The starting design is a helical minibinder of 73 residues, modelled against a bacterial hydrolase at a site made mostly of loops.

Target sequence: MPLSQLDANAALIVVDLQKGIVALPTVHDTADIVARSASLARAFRASGRPVVLVHVTGGAPGRTDAGARPFPSDPSFIEFVPEIERAPSDHIVEKKRWGAFHGTDLDSWLLGKGVEQVVIVGVATSIGVESTARFASEHGYNVVVVPDAMTDLVASAHENSVNTIFPRIAETTTTAELLKAIG

Starting binder sequence: GKTLRERFAEKAPYFLYTLGNFPMSPEDVIELLKRQGVEFETDDPDEVLADFLDLVKEANPNYYEVVIEDFSQ

Here is the predicted structure of the unmutated complex.
Amino acid sequence: MPLSQLDANAALIVVDLQKGIVALPTVHDTADIVARSASLARAFRASGRPVVLVHVTGGAPGRTDAGARPFPSDPSFIEFVPEIERAPSDHIVEKKRWGAFHGTDLDSWLLGKGVEQVVIVGVATSIGVESTARFASEHGYNVVVVPDAMTDLVASAHENSVNTIFPRIAETTTTAELLKAIG
Amino acid sequence: GKTLRERFAEKAPYFLYTLGNFPMSPEDVIELLKRQGVEFETDDPDEVLADFLDLVKEANPNYYEVVIEDFSQ
């Protein structure tokens, strides 16, 4: 769907395109998700728009049905995939929750850039991506989601986010339409 | 390649973290093990899964219950 508006300073938020997460057996090929996200990041940088790369390095401390949840000891787990072509201008957000806003500098950094619109891509659609989108909406941002630059391990979870949740909190577009809007 | 037991010993935190945070079908688990370089000692994926579940249960019985629930999806 076409966007109503793409702000001149819209920020791209790339959720968890890191080696340990990209290795997961998602319903869509993560190589495609990474390629589309990298294309968007390159276009955002070239147009002077902010790019935020998010990676997860921990988890919430609360008790769950799974009990203790150790974090992977292999340092490569948290490394961004090289295909994202991390640039010096990119802002790096390290999160220890599903959402990128909790306990991070993301909100204050975006506010410092005068950002009012965020564009969210990455993995997993119903987990880190949706949590980030929900809290961006709660913080008052205009949220854009790009479903063809997202994936999940469960097809029905991906579809629920895209069809049920995101229309209530965001505008939806495609990688191709967004690249066209950037020019 | 390394056997399932050897790879699990090296990467138990990775397997437990991903299982605890991402629901996976039996087929997803098989694919994850392949991507992590596990050399299967049998052609039967049900035997591989049973061995993997035994390792998960030994390492964290709560994760075993979560994995079993996910498999029933």

Helix 1 of the binder lays Tyr14 and Tyr17 against the target's Pro72 and Phe77, and the following loop sets Phe22 among hydrophobic target side chains. Helix 2 gathers around the target's Pro25, while helix 4 runs beside the target loop from Asp65 to Arg69. All structures and binding outcomes here are predictions, with no measured affinities behind them. Each design is compared with the baseline, meaning the best design so far, from which it is made.

The first design makes the swap Y63I in helix 4 and is predicted to be strongly advantageous. Tyr63 touches the target's Ala66, Ala68 and Arg69 and hydrogen-bonds to the Ala68 backbone, whereas isoleucine rests on Ala66 alone. Those losses do not explain the gain, though a compact branched side chain may fit beside this loop more easily than a ring. Ile63 joins the baseline.

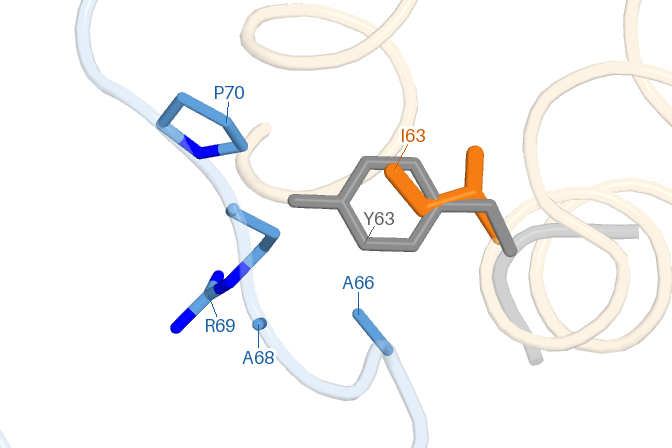
Y63I beside target Ala66, Ala68 and Arg69, with the old side chain in gray, the new one in orange and target residues in blue. Each close-up shows one of several predicted models, with close polar atoms joined by dashes; the text follows the consensus of the predictions, so the two can differ.

Y17W, in helix 1, is predicted to be tolerated, with no real change. Both rings lie against the target's Phe71, Pro72 and Phe77, and tryptophan trades a contact with Pro70 for one with Arg69. This patch of rings seems to accept either large aromatic side chain. The baseline keeps Tyr17.

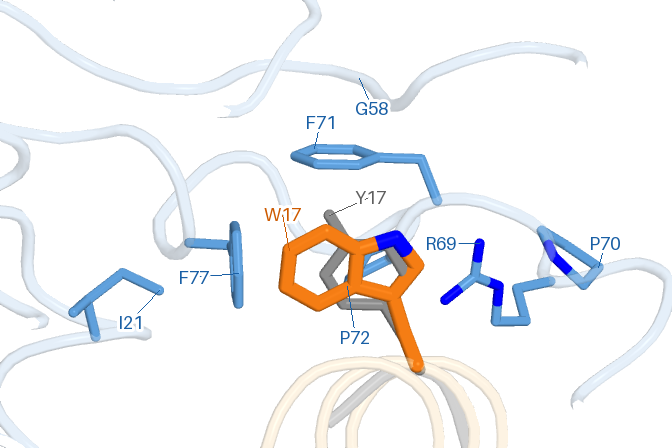
Y17W among target Arg69, Pro70, Phe71, Pro72 and Phe77.

In helix 2, R35L is predicted to destabilize the complex. Arg35 hydrogen-bonds to the backbone of the target's Ala23 and Leu24 while leaning on Pro25. Leucine still reaches the proline, but its side chain cannot form hydrogen bonds, which probably accounts for the cost. The binder's Asp28 also loses touch with Pro25.

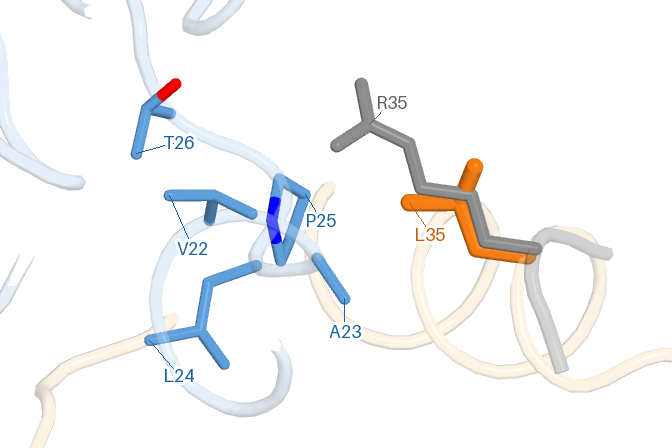
R35L next to target Ala23, Leu24 and Pro25.

The swap P13I in helix 1 is predicted to be severely damaging. Pro13 only grazes the target's Pro72 and Ser73, and the variant cannot be placed reliably on the target, so contacts offer little explanation. Proline restricts the backbone, and it may help shape the stretch that presents the binder's Tyr14 and Tyr17.

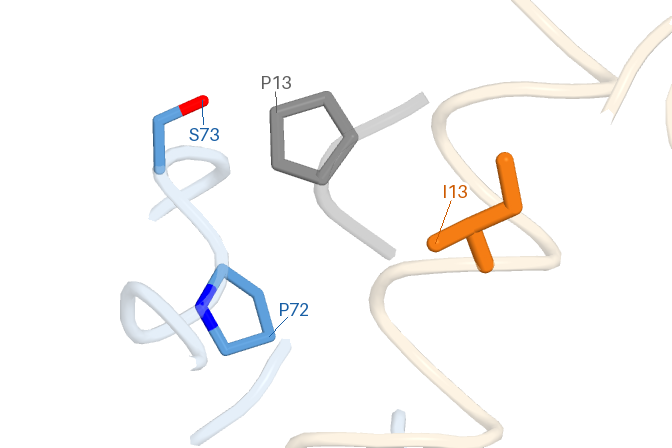
P13I near target Pro72 and Ser73, with the variant overlaid on the baseline's pose.

Back in helix 4, I63V is predicted to be harmless, faring about the same as the baseline. Isoleucine contacts the target's Ala66, while valine, one carbon smaller, contacts its Arg69. Both are nonpolar and branch close to the backbone, suggesting that this shape matters more than the exact partner. Ile63 stays.

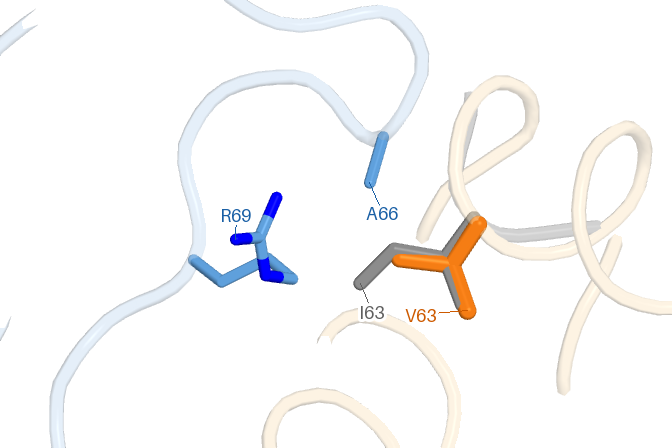
I63V with target Ala66 and Arg69.

One turn along the helix, V66Q is predicted to be very harmful. Val66 sits against the target's Asp65 and Ala66, and glutamine retains only Ala66. A longer, flexible, polar side chain may be a poor substitute for a short one that nestles against the loop.

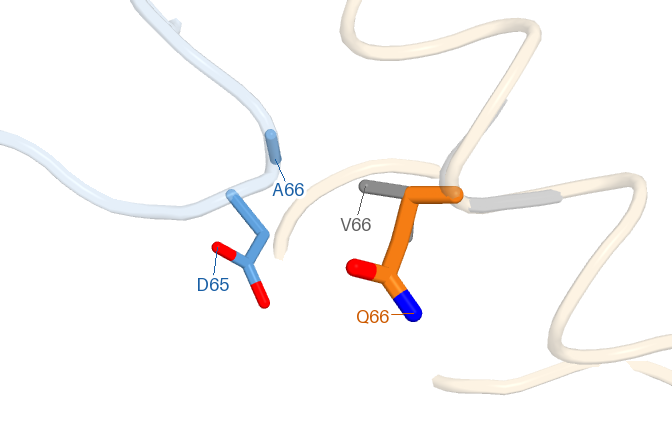
V66Q beside target Asp65 and Ala66.

The next design carries T18N in helix 1, a swap predicted to be damaging. Threonine and asparagine both touch the target's Leu24, so the contacts do not reveal why. One possibility is that an amide makes a poorer neighbor for leucine than threonine's methyl group does.

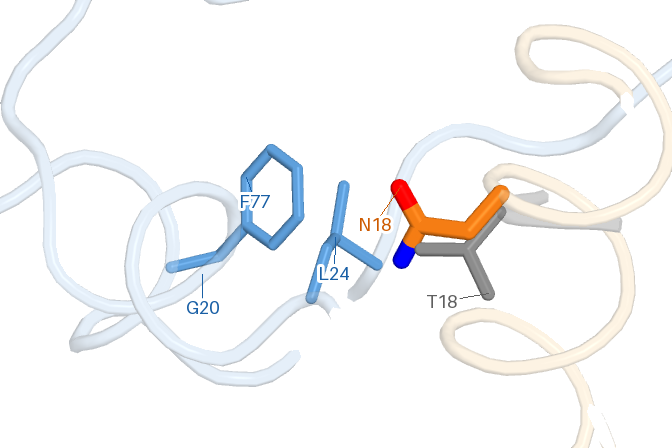
T18N near target Gly20, Leu24 and Phe77.

Together, Y17V in helix 1 and F22M in the adjoining loop are predicted to destabilize the complex greatly. In the baseline, Tyr17 covers the target's Pro70, Phe71, Pro72 and Phe77, and Phe22 meets the target's Ile21, Leu24, Ile127 and Leu153. The variant has no dependable binding arrangement. Removing both rings plausibly leaves these surfaces poorly covered, but this design cannot apportion the blame.

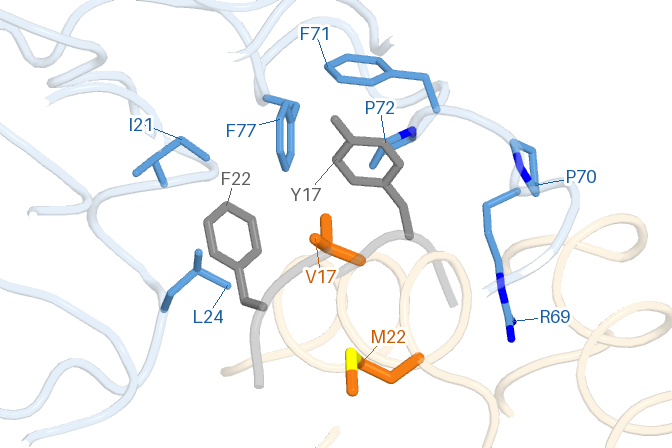
Y17V and F22M with target Ile21, Leu24, Phe71, Pro72 and Phe77.

Another pair, Y17L in helix 1 with D28F in helix 2, is predicted to be highly damaging. It removes the ring facing the target's Phe71 and Phe77 and adds one where aspartate touches the target's Pro25. Where the new side chains would settle is uncertain. Lost aromatic packing, added bulk or both could be responsible.

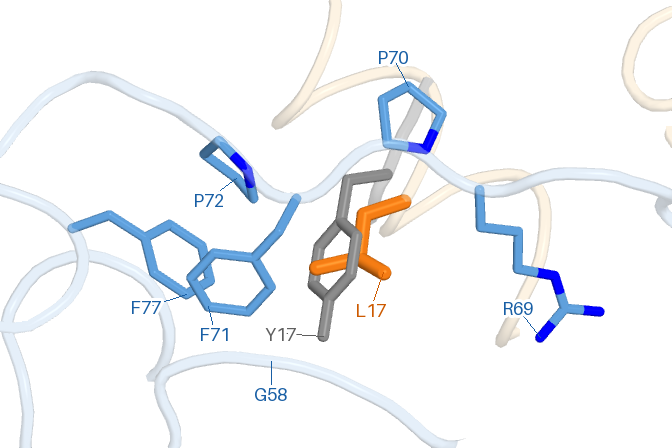
Y17L facing target Pro70, Phe71, Pro72 and Phe77.

Made on its own, the loop swap F22L is predicted to be very harmful. Phe22 occupies the hydrophobic cluster of target Ile21, Leu24, Ile127 and Leu153, and with leucine the binder no longer docks convincingly. Since leucine is also hydrophobic, the size and flat face of the ring appear to matter here.

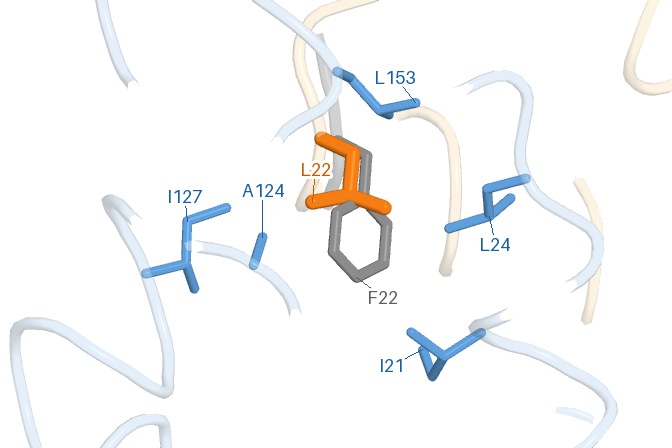
F22L among target Ile21, Leu24, Ala124, Ile127 and Leu153.

I63F, in helix 4, is predicted to destabilize the complex sharply. Isoleucine rests on the target's Ala66, while the phenylalanine variant yields no trustworthy placement to inspect. Tyrosine and phenylalanine both rank far below isoleucine, and valine matches it, which suggests that an aromatic ring is too bulky for this spot.

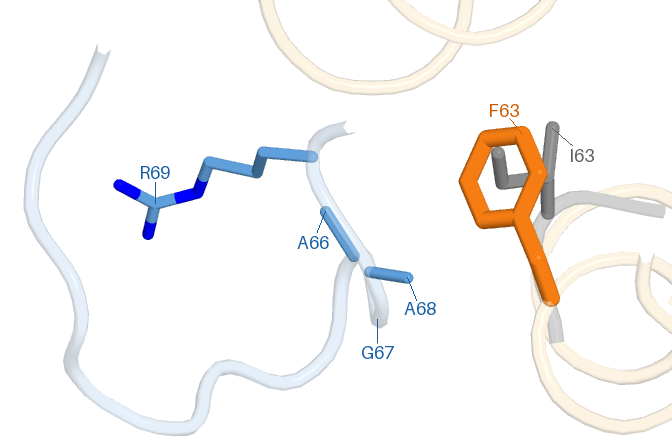
I63F along target Ala66, Gly67, Ala68 and Arg69.

At the neighboring position, N62Q is predicted to be harmful. Asn62 lies against the target's Ala66 and Gly67, but glutamine merely brushes the stretch from Thr64 to Gly67. The amide group is the same, so the extra methylene probably carries it out of a close fit.

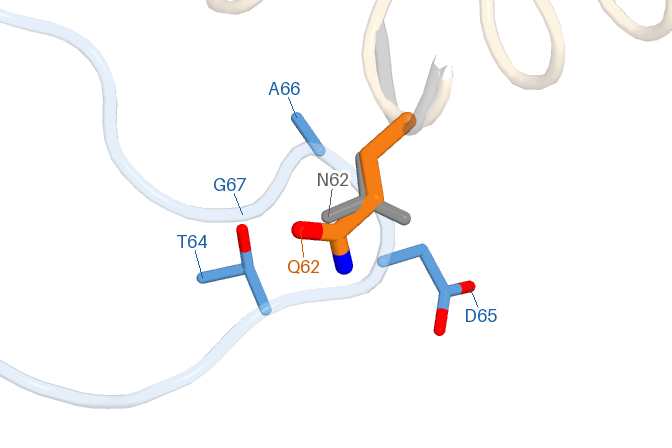
N62Q beside target Thr64, Asp65, Ala66 and Gly67.

M24F, in the loop before helix 2, is predicted to be damaging. Methionine and phenylalanine each contact the target's Pro25 and Leu153, leaving the difference unexplained by their partners. A flexible chain may adapt to the space between those residues better than a rigid ring.

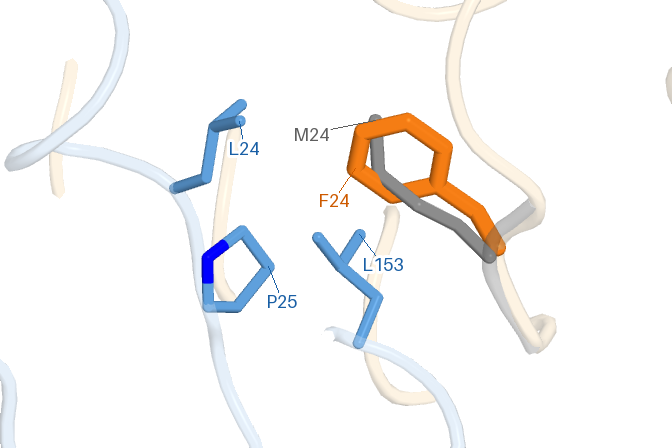
M24F with target Leu24, Pro25 and Leu153.

The helix 2 swap R35K is predicted to be severely harmful. Lysine keeps the positive charge but only skims the target's Val22, Ala23 and Leu24, losing arginine's backbone hydrogen bonds and its contact with Pro25. Read alongside R35L, this suggests that the site depends on arginine's reach and its guanidinium group, which can donate hydrogen bonds in several directions.

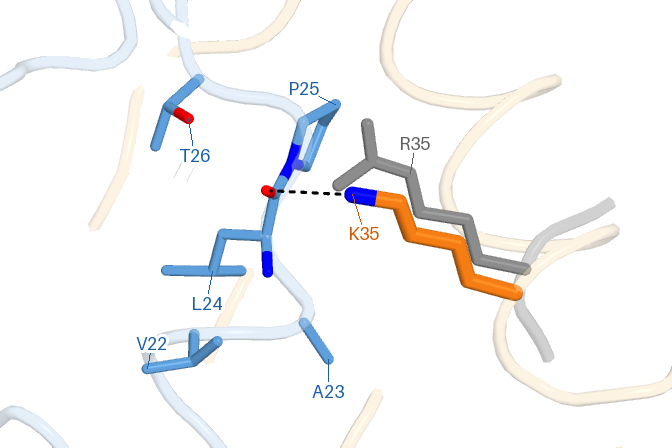
R35K near target Val22, Ala23, Leu24 and Pro25.

Also in helix 2, D28Q is predicted to stabilize the complex substantially. Aspartate simply touches the target's Pro25. Glutamine preserves that contact and hydrogen-bonds to the backbone of both Pro25 and Leu153, bridging separate target loops. The likely reason is that it is longer and, unlike a charged aspartate, can donate hydrogen bonds. Elsewhere, the binder's Asn21 gains packing against the target's Arg69. Gln28 enters the baseline alongside Ile63.

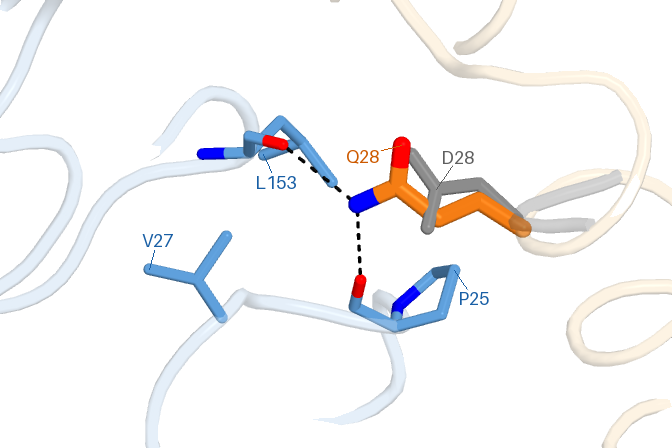
D28Q with target Pro25, Val27 and Leu153.

Combining T18A in helix 1 with E69R in helix 4 is predicted to be helpful. Alanine retains only a faint version of threonine's contact with the target's Leu24. The binder's Glu69 has no steady partner on the target, whereas its new Arg69 forms a salt bridge with the target's Asp65. The binder's Tyr14 and Leu16 also pick up contacts with target Pro72 and Pro70, respectively. Pairing opposite charges is an appealing explanation, but neither swap is tested alone, so neither can take the credit. Both are carried forward.

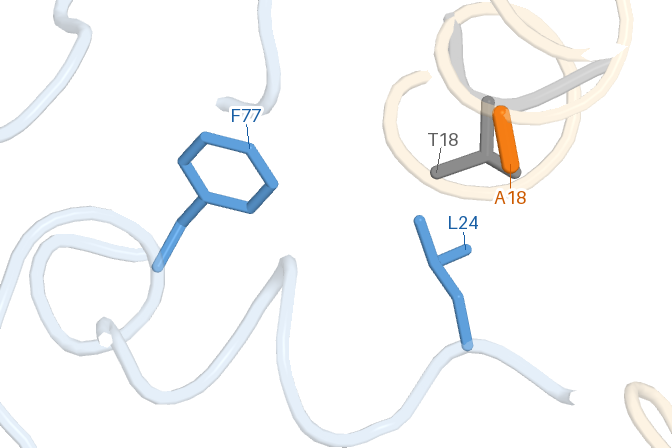
T18A near target Leu24 and Phe77.

V66Y, in helix 4, is predicted to destabilize the complex. Tyrosine keeps valine's contact with the target's Ala66 but gives up Asp65, and the binder's Asn62 loses contact with the target's Gly67. As with glutamine, a larger side chain seems to sit less snugly along this loop. Val66 remains.

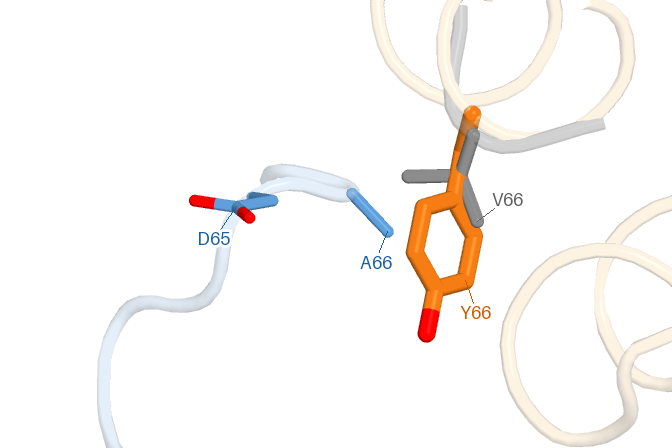
V66Y beside target Asp65 and Ala66.

The best design overall carries T18A, D28Q, Y63I and E69R. Relative to the start, this combination is predicted to be strongly advantageous, and its interface is modelled with confidence.

Final binder sequence: GKTLRERFAEKAPYFLYALGNFPMSPEQVIELLKRQGVEFETDDPDEVLADFLDLVKEANPNIYEVVIRDFSQ

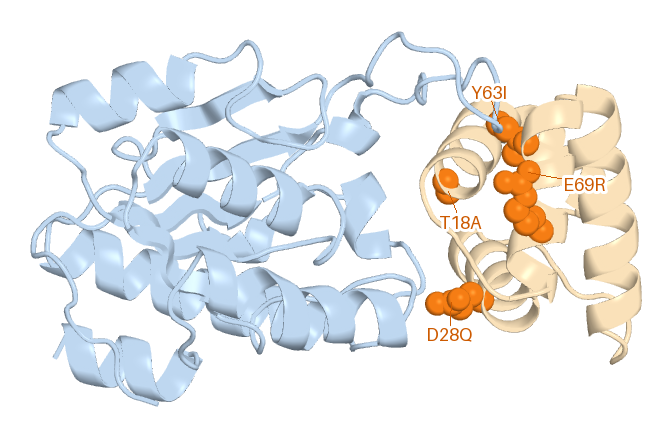
The whole final complex, with the target in pale blue, the binder in pale orange and the side chains that differ from the start as orange spheres.

For this target, the predictions favor aromatic side chains on the hydrophobic patches: tyrosine or tryptophan at binder position 17 against the target's Phe71, Pro72 and Phe77, and phenylalanine at position 22 against its Ile21, Leu24, Ile127 and Leu153. Around the target's Pro25, they favor side chains that can reach the backbone and donate hydrogen bonds, namely the binder's Gln28 and Arg35. Along the target loop containing Ala66, they prefer compact binder residues, with asparagine at 62, isoleucine or valine at 63 and valine at 66. Arginine at binder position 69, facing the target's Asp65, is favored in combination with alanine at 18.

The predictions argue against aromatic rings at binder positions 24, 63 and 66, glutamine at 66, asparagine at 18, leucine at 35 and isoleucine in place of Pro13. They also caution against assuming that similar chemistry is enough: F22L, R35K and N62Q each preserve the general character of a side chain, yet each is predicted to weaken binding.